# A nanobody against a helical site on an Orf172 domain protein

An aspartate sits on one of the target's helices, flanked by histidines and close to a hydrophobic patch. The target is a bacteriophage T5 Orf172 DNA-binding domain-containing protein, possibly just one domain of it, and the binder is a nanobody. Every structure here is predicted, and every effect is a computed estimate, not a measurement.

Target sequence: MNRREERKRIDELRRNHRGSVKDILTDPAYPPDDPHNIPGVYFIVQYADWVNGGKPYQVKIGKSDDPRRRLADLQTGNPAELDLAHVIYAPDSVRRHALETDLQHSFRHLHVVREWFSWCDELSDYISTSCREQCWERWYL

Starting nanobody: QVQLQESGGGLVQAGGSLRLSCAVSGIDFDSVAIYWYRQAPGKQRELVAIIALNGETFYADSAKGRFTISRDNTKNTVYLQMDNLKPEDTAVYYCNAVKLVPEYWGQGTQVTVSS

Predicted starting complex, target first:
Amino acid sequence: MNRREERKRIDELRRNHRGSVKDILTDPAYPPDDPHNIPGVYFIVQYADWVNGGKPYQVKIGKSDDPRRRLADLQTGNPAELDLAHVIYAPDSVRRHALETDLQHSFRHLHVVREWFSWCDELSDYISTSCREQCWERWYL
Amino acid sequence: QVQLQESGGGLVQAGGSLRLSCAVSGIDFDSVAIYWYRQAPGKQRELVAIIALNGETFYADSAKGRFTISRDNTKNTVYLQMDNLKPEDTAVYYCNAVKLVPEYWGQGTQVTVSS
């Protein structure tokens, strides 16, 4: 796919998105270039060094209206590599707070310190399922 | 099979009260948060109130001080007590059960507030 043609098509969809979610759902060339550029509850993973086989070590569950900016801020103060693994859409502060509360409560058995949780198959499977459903079924319905 | 059934809607005069119910079946009631939304004709659906998994409650600004969300685990039911109702509260009210990723919705219950 030509990058210029795809960007033009995405820009047109974003300009026209205001009035209809159905138009987005019927366009196979959509989703957005950056599905993490949305307000919501984020999962920021911390990679250990090479001894972890390239898997995340811990994950921060938090809320932001701009998760990409939040990642950059956190990275500045953290010598370990951070990455934004997923964002669950929550457009207002009330829903972001409630969703963050429920996620931190549900994964409290994995809690390490503050808002950081141990990485494991349970969290990995949840994030994968949430991403699939949000990107194709929940987000675009 | 998961089912959500709203009830308790109807016609009420301004300043009056209604209690909406959301009965949940087919899923572990303790495993879901309940969200109340409303949608008036010609408007976007908007959040009203949330009762989270840990029992903490959250309210939209339009609902604060007038609406109270609560749950009864013995009846697997969430309530939305609506007091001091105003004509602008006229809408279809929906409950939504959230088990983190899968969501389940009721069919809605109409609330009409006359002036």

Numbering is sequential along each chain, with no antibody scheme. At the start, the binder's CDR2 loop lies along the target helix bearing Asp102, while CDR3 reaches toward the target's Tyr126. Each round alters the running best, initially this starting nanobody.

## The CDR1 and CDR3 contacts

What does p.Tyr35Gln/p.Leu100His do in round 1? Computed binding goes down sharply. The binder's Tyr35, in CDR1, rests against the target's Arg95, and its Leu100, in CDR3, meets the target's Asp102, Leu103, Ser106 and Tyr126. The variant has no reliable pose. Both replacements are more polar, so lost hydrophobic packing is plausible at either position.

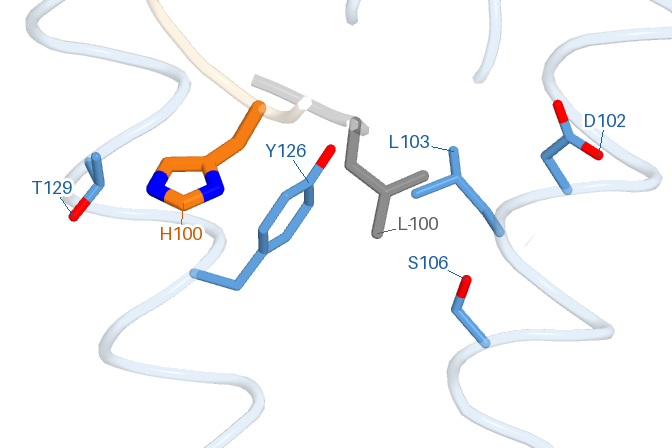
The p.Leu100His variant is laid onto the earlier pose near target Leu103 and Tyr126, with the old side chain gray, the new one orange and target residues blue. Dashes in these pictures mark polar contacts in a single prediction; a bond that most other predictions lack is treated as absent in the text.

## CDR2 along the Asp102 helix

How does p.Asn54Asp/p.Phe58Met fare in round 2? It brings a large drop in computed binding. The binder's Asn54 touches the target's His105, and its Phe58 covers the target's His97 and Ala98. No convincing placement remains. A new negative charge near the target's Asp102 could be responsible, as could trading a ring for a flexible chain.

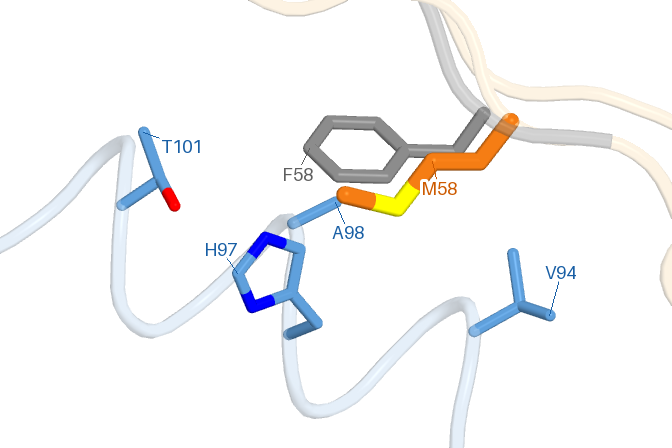
The p.Phe58Met change is shown with target Val94, His97, Ala98 and Thr101.

What follows from p.Leu53Arg/p.Phe58Tyr in round 3? Computed binding falls steeply. The binder's Leu53 lies against the target's Asp102 and hydrogen-bonds to it through the backbone. Arginine could in principle pair with that acid, yet the complex becomes uncertain. Its length, or the hydroxyl added at 58, may fit poorly.

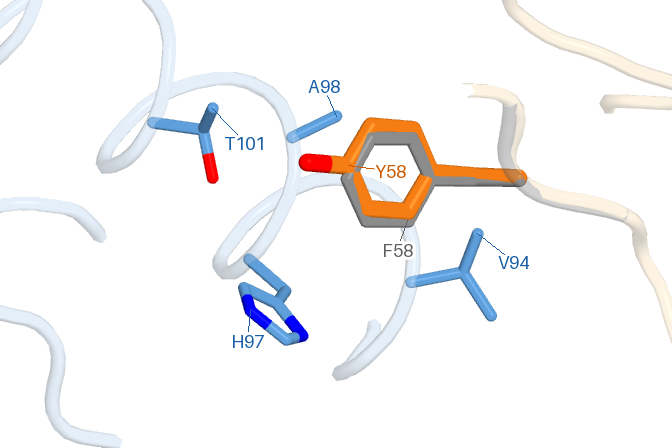
The p.Phe58Tyr variant is laid onto the earlier pose beside target His97 and Ala98.

And p.Phe58Asn alone, in round 4? Computed binding goes far down, leaving no dependable pose. This time the cause is isolated: a small polar amide probably cannot replace the broad nonpolar cover that phenylalanine gives the target's His97 and Ala98.

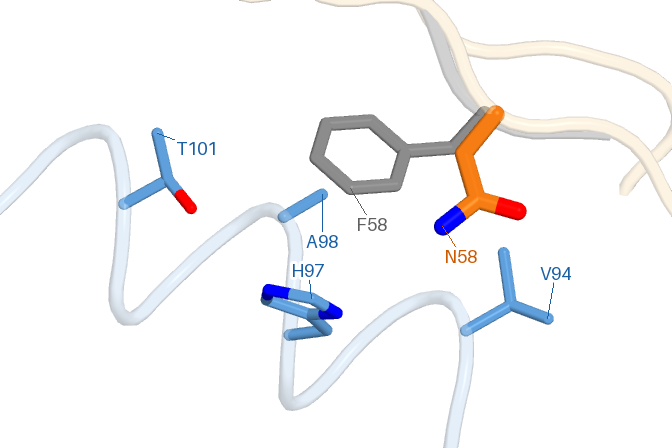
The p.Phe58Asn variant is laid onto the earlier pose near target His97, Ala98 and Thr101.

Where does p.Ala52Ile/p.Leu53Phe lead in round 5? To much lower computed binding. The binder's Ala52 only grazes the target's Asp102, while Leu53 sits against it. Enlarging both neighbours may crowd the backbone hydrogen bond, though the uncertain pose cannot confirm this.

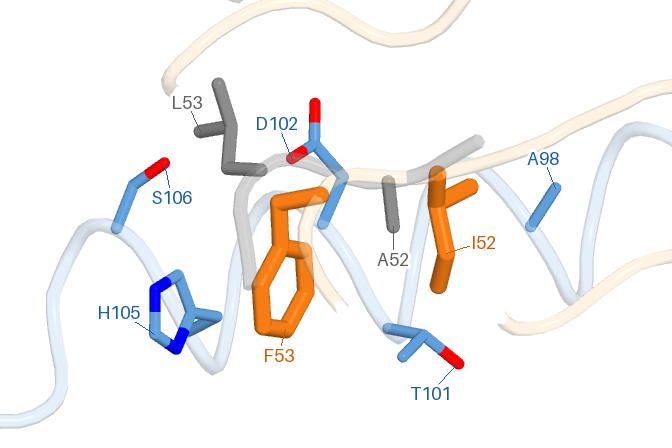
The p.Ala52Ile/p.Leu53Phe changes appear with target Ala98, Asp102 and His105.

What comes of p.Phe29Ser/p.Ala52Val in round 6? Computed binding goes up, and both changes enter the running best. The binder's Val52 now nestles against the target's Ala98 and Asp102, while its Leu100 loses touch with Asp102. Position 29, in CDR1, has no lasting contact before or after. Valine may fill a small gap, but the two changes are not tested separately.

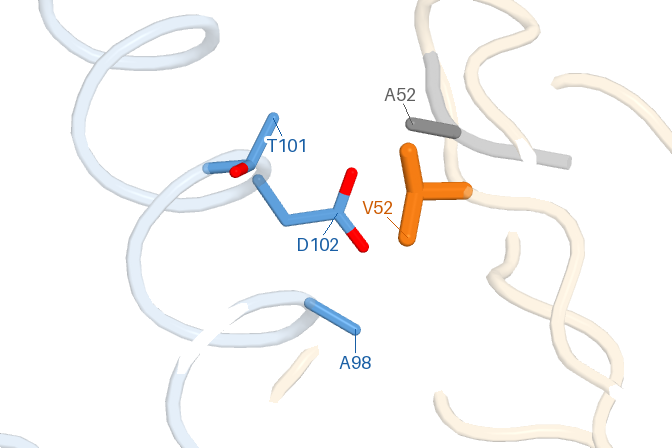
The p.Ala52Val change is shown beside target Ala98, Thr101 and Asp102.

## The contacts on either side of Asp102

How does round 7 turn out with p.Tyr35Pro/p.Tyr59Lys? Computed binding drops a long way, and the nanobody has no clear placement. Proline removes the binder's ring from the target's Arg95 and may distort its own strand. The binder's Tyr59, in CDR2, only brushes the target's Val94, so position 35 is the likelier cause, though unproven.

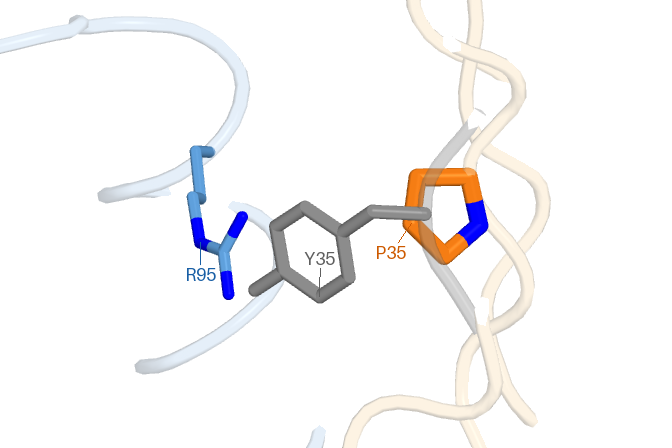
The p.Tyr35Pro change is shown with target Arg95.

What is the effect of p.Leu53Phe/p.Leu100Arg in round 8? A steep fall in computed binding follows, with no trustworthy pose. The binder's Leu100 lies against the target's Leu103 and Tyr126, a greasy setting where a charge could be costly. Phenylalanine at 53 may also be too bulky beside the target's Asp102.

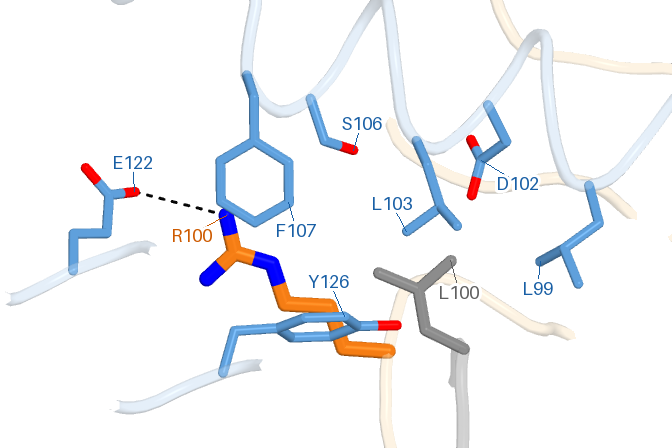
The p.Leu100Arg change appears among target Leu99, Leu103, Phe107 and Tyr126.

What about p.Phe58Asn/p.Leu100Asn in round 9? Down goes computed binding, by a wide margin, and the pose is unresolved. Amides replace the binder's nonpolar contacts with the target's His97, Ala98 and Thr101 on one side and Leu103 and Tyr126 on the other. Asn58 alone was already costly, so little can be inferred about Asn100.

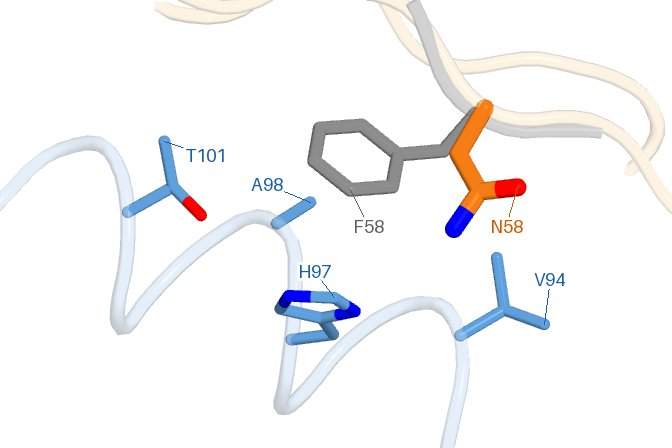
The p.Phe58Asn variant is laid onto the earlier pose by target Val94, His97, Ala98 and Thr101.

## The loops around the centre of the site

What happens with p.Ala33Ser/p.Asn54Thr in round 10? Computed binding rises, and the pair is carried forward. In CDR1, the binder's Ala33 scarcely reaches the target's Asp102, whereas Ser33 hydrogen-bonds to it. The binder's Thr54 keeps the contact with the target's His105. A hydroxyl suits a carboxylate, making the new bond a plausible explanation, although threonine may contribute.

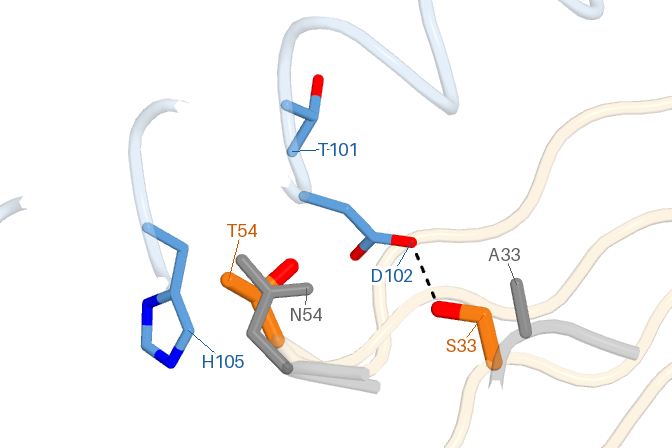
The p.Ala33Ser/p.Asn54Thr changes are shown with target Thr101, Asp102 and His105.

What does p.Pro102Gly, in the binder's CDR3, do in round 11? It sends computed binding up and joins the running best. Neither proline nor glycine holds a steady contact with the target. However, the binder's Leu100 gains a backbone hydrogen bond to the target's Tyr126 while leaving Leu103. Glycine's flexibility may let the loop settle differently.

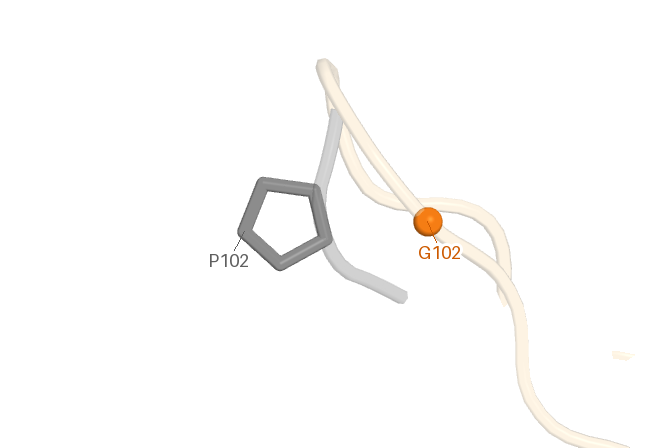
The binder's p.Pro102Gly change is shown, with no target residue close enough to draw.

How does p.Tyr35Pro/p.Val52Thr fare in round 12? Computed binding is far lower, without a credible pose. The binder again loses its ring against the target's Arg95, and threonine puts a hydroxyl where valine meets the target's Ala98 and Asp102. Proline at 35 also features in round 7's loss, so threonine's own effect is unknown.

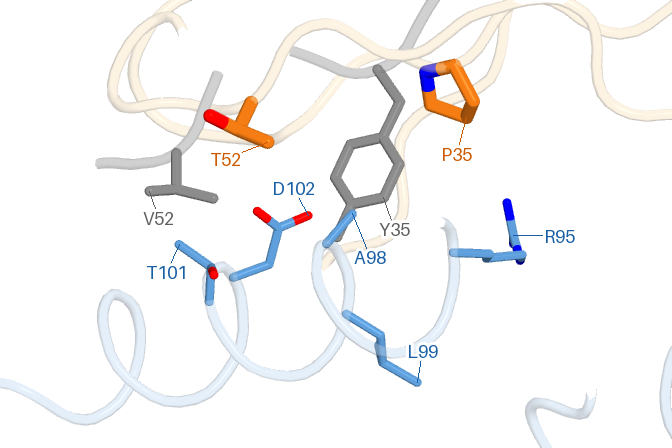
The p.Tyr35Pro/p.Val52Thr changes appear with target Arg95, Ala98 and Asp102.

## The His97, Asp102 and Tyr126 surfaces

Where does p.Phe58Leu lead in round 13? Computed binding holds about level, and the running best keeps phenylalanine. The binder's Leu58 still meets the target's His97 and Ala98 and adds Val94. The pose shifts: the binder's Glu56 hydrogen-bonds to the target's His97, and its Leu100 regains the target's Leu103. An aromatic ring therefore seems dispensable if suitable nonpolar bulk remains.

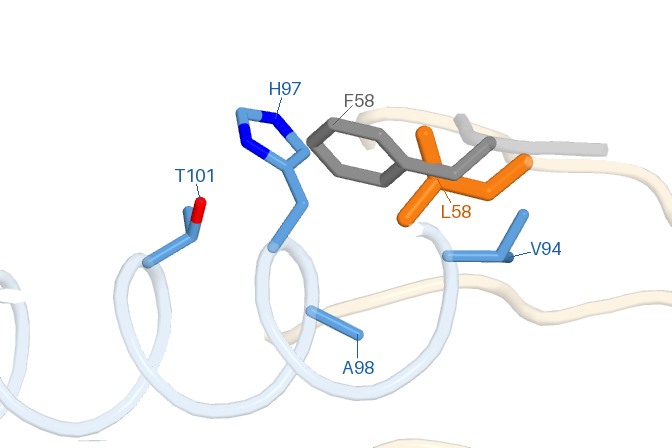
The p.Phe58Leu change is shown beside target Val94, His97 and Ala98.

What results from p.Ser33Lys in round 14? Computed binding plunges, and no firm pose emerges. The binder gives up the serine that hydrogen-bonds to the target's Asp102. Lysine offers a complementary charge but is probably too long for the space.

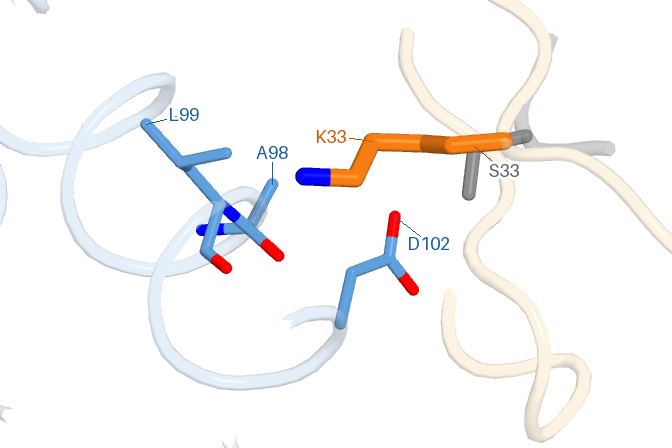
The p.Ser33Lys variant is laid onto the earlier pose near target Ala98, Leu99 and Asp102.

And p.Ser33Val/p.Gly102Asn in round 15? The pair takes computed binding far down and leaves the placement in doubt. The binder's Val33 has no hydroxyl for the target's Asp102. Asparagine, replacing a glycine without steady target contact, may restrict CDR3. Either could explain the loss.

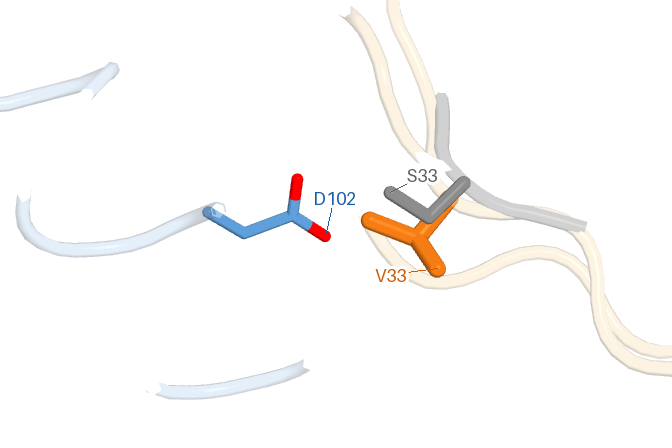
The p.Ser33Val variant is laid onto the earlier pose next to target Asp102.

What does round 16 show for p.Phe58His/p.Val101Met? Computed binding goes down, though less drastically, and the running best stands. In a shifted pose, the binder's His58 keeps the target's His97 but loses Ala98. In CDR3, Met101 retains valine's contacts with the target's Tyr126 and Thr129 and adds Glu133. Poorer nonpolar cover at 58 may outweigh that extra reach, but neither change is isolated.

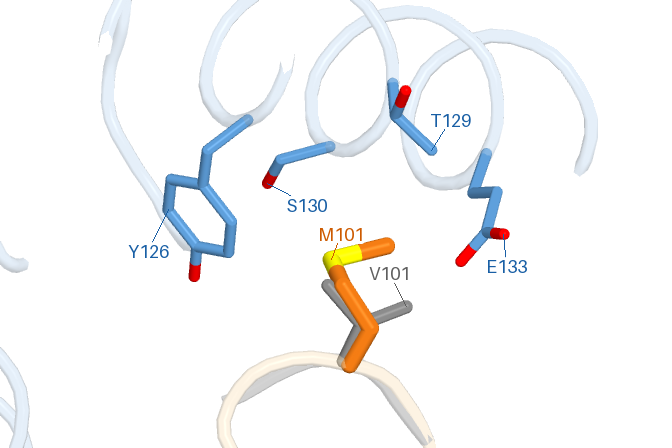
The p.Val101Met change is shown near target Tyr126, Thr129 and Glu133, with the old binder laid onto the new pose.

## The whole interface

The overall best comes from round 11 and carries p.Phe29Ser/p.Ala33Ser/p.Ala52Val/p.Asn54Thr/p.Pro102Gly. Its computed binding is far above the starting nanobody's, and its interface is confidently predicted.

Final nanobody: QVQLQESGGGLVQAGGSLRLSCAVSGIDSDSVSIYWYRQAPGKQRELVAIIVLTGETFYADSAKGRFTISRDNTKNTVYLQMDNLKPEDTAVYYCNAVKLVGEYWGQGTQVTVSS

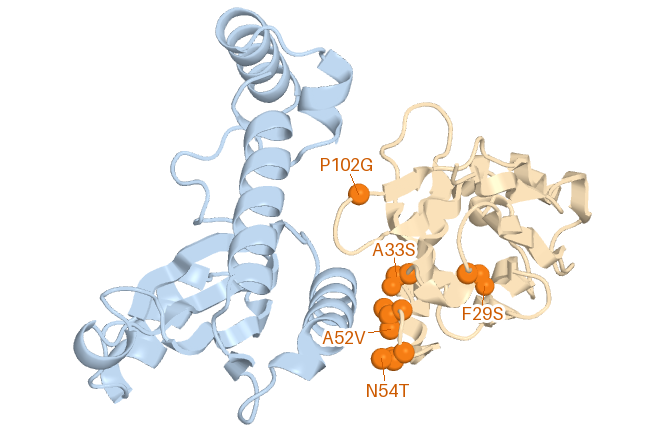
The final complex shows the target in pale blue, the binder in pale orange and side chains that differ from the start as orange spheres.

The predictions favor compact side chains around the target's Asp102: a small hydrogen-bond donor at binder position 33, valine at 52, and leucine at 53 with its backbone bond intact. The binder's Thr54 adjoins the target's His105.

Further along that helix, they favor phenylalanine or leucine at binder position 58 over the target's His97 and Ala98, and keeping the binder's Tyr35 against the target's Arg95. The binder's framework Leu47 and CDR2 Ile50 also touch Arg95 but are never varied. In CDR3, the preferred arrangement has Leu100 against the target's Ser106, Phe107 and Tyr126, Val101 against its Tyr126 and Thr129, and a flexible glycine next in the loop.

The predictions argue most directly against lysine at binder position 33 and asparagine at 58. Proline at 35, larger residues at 53 and polar or charged residues at 100 also look unfavorable, though they appear only in paired changes.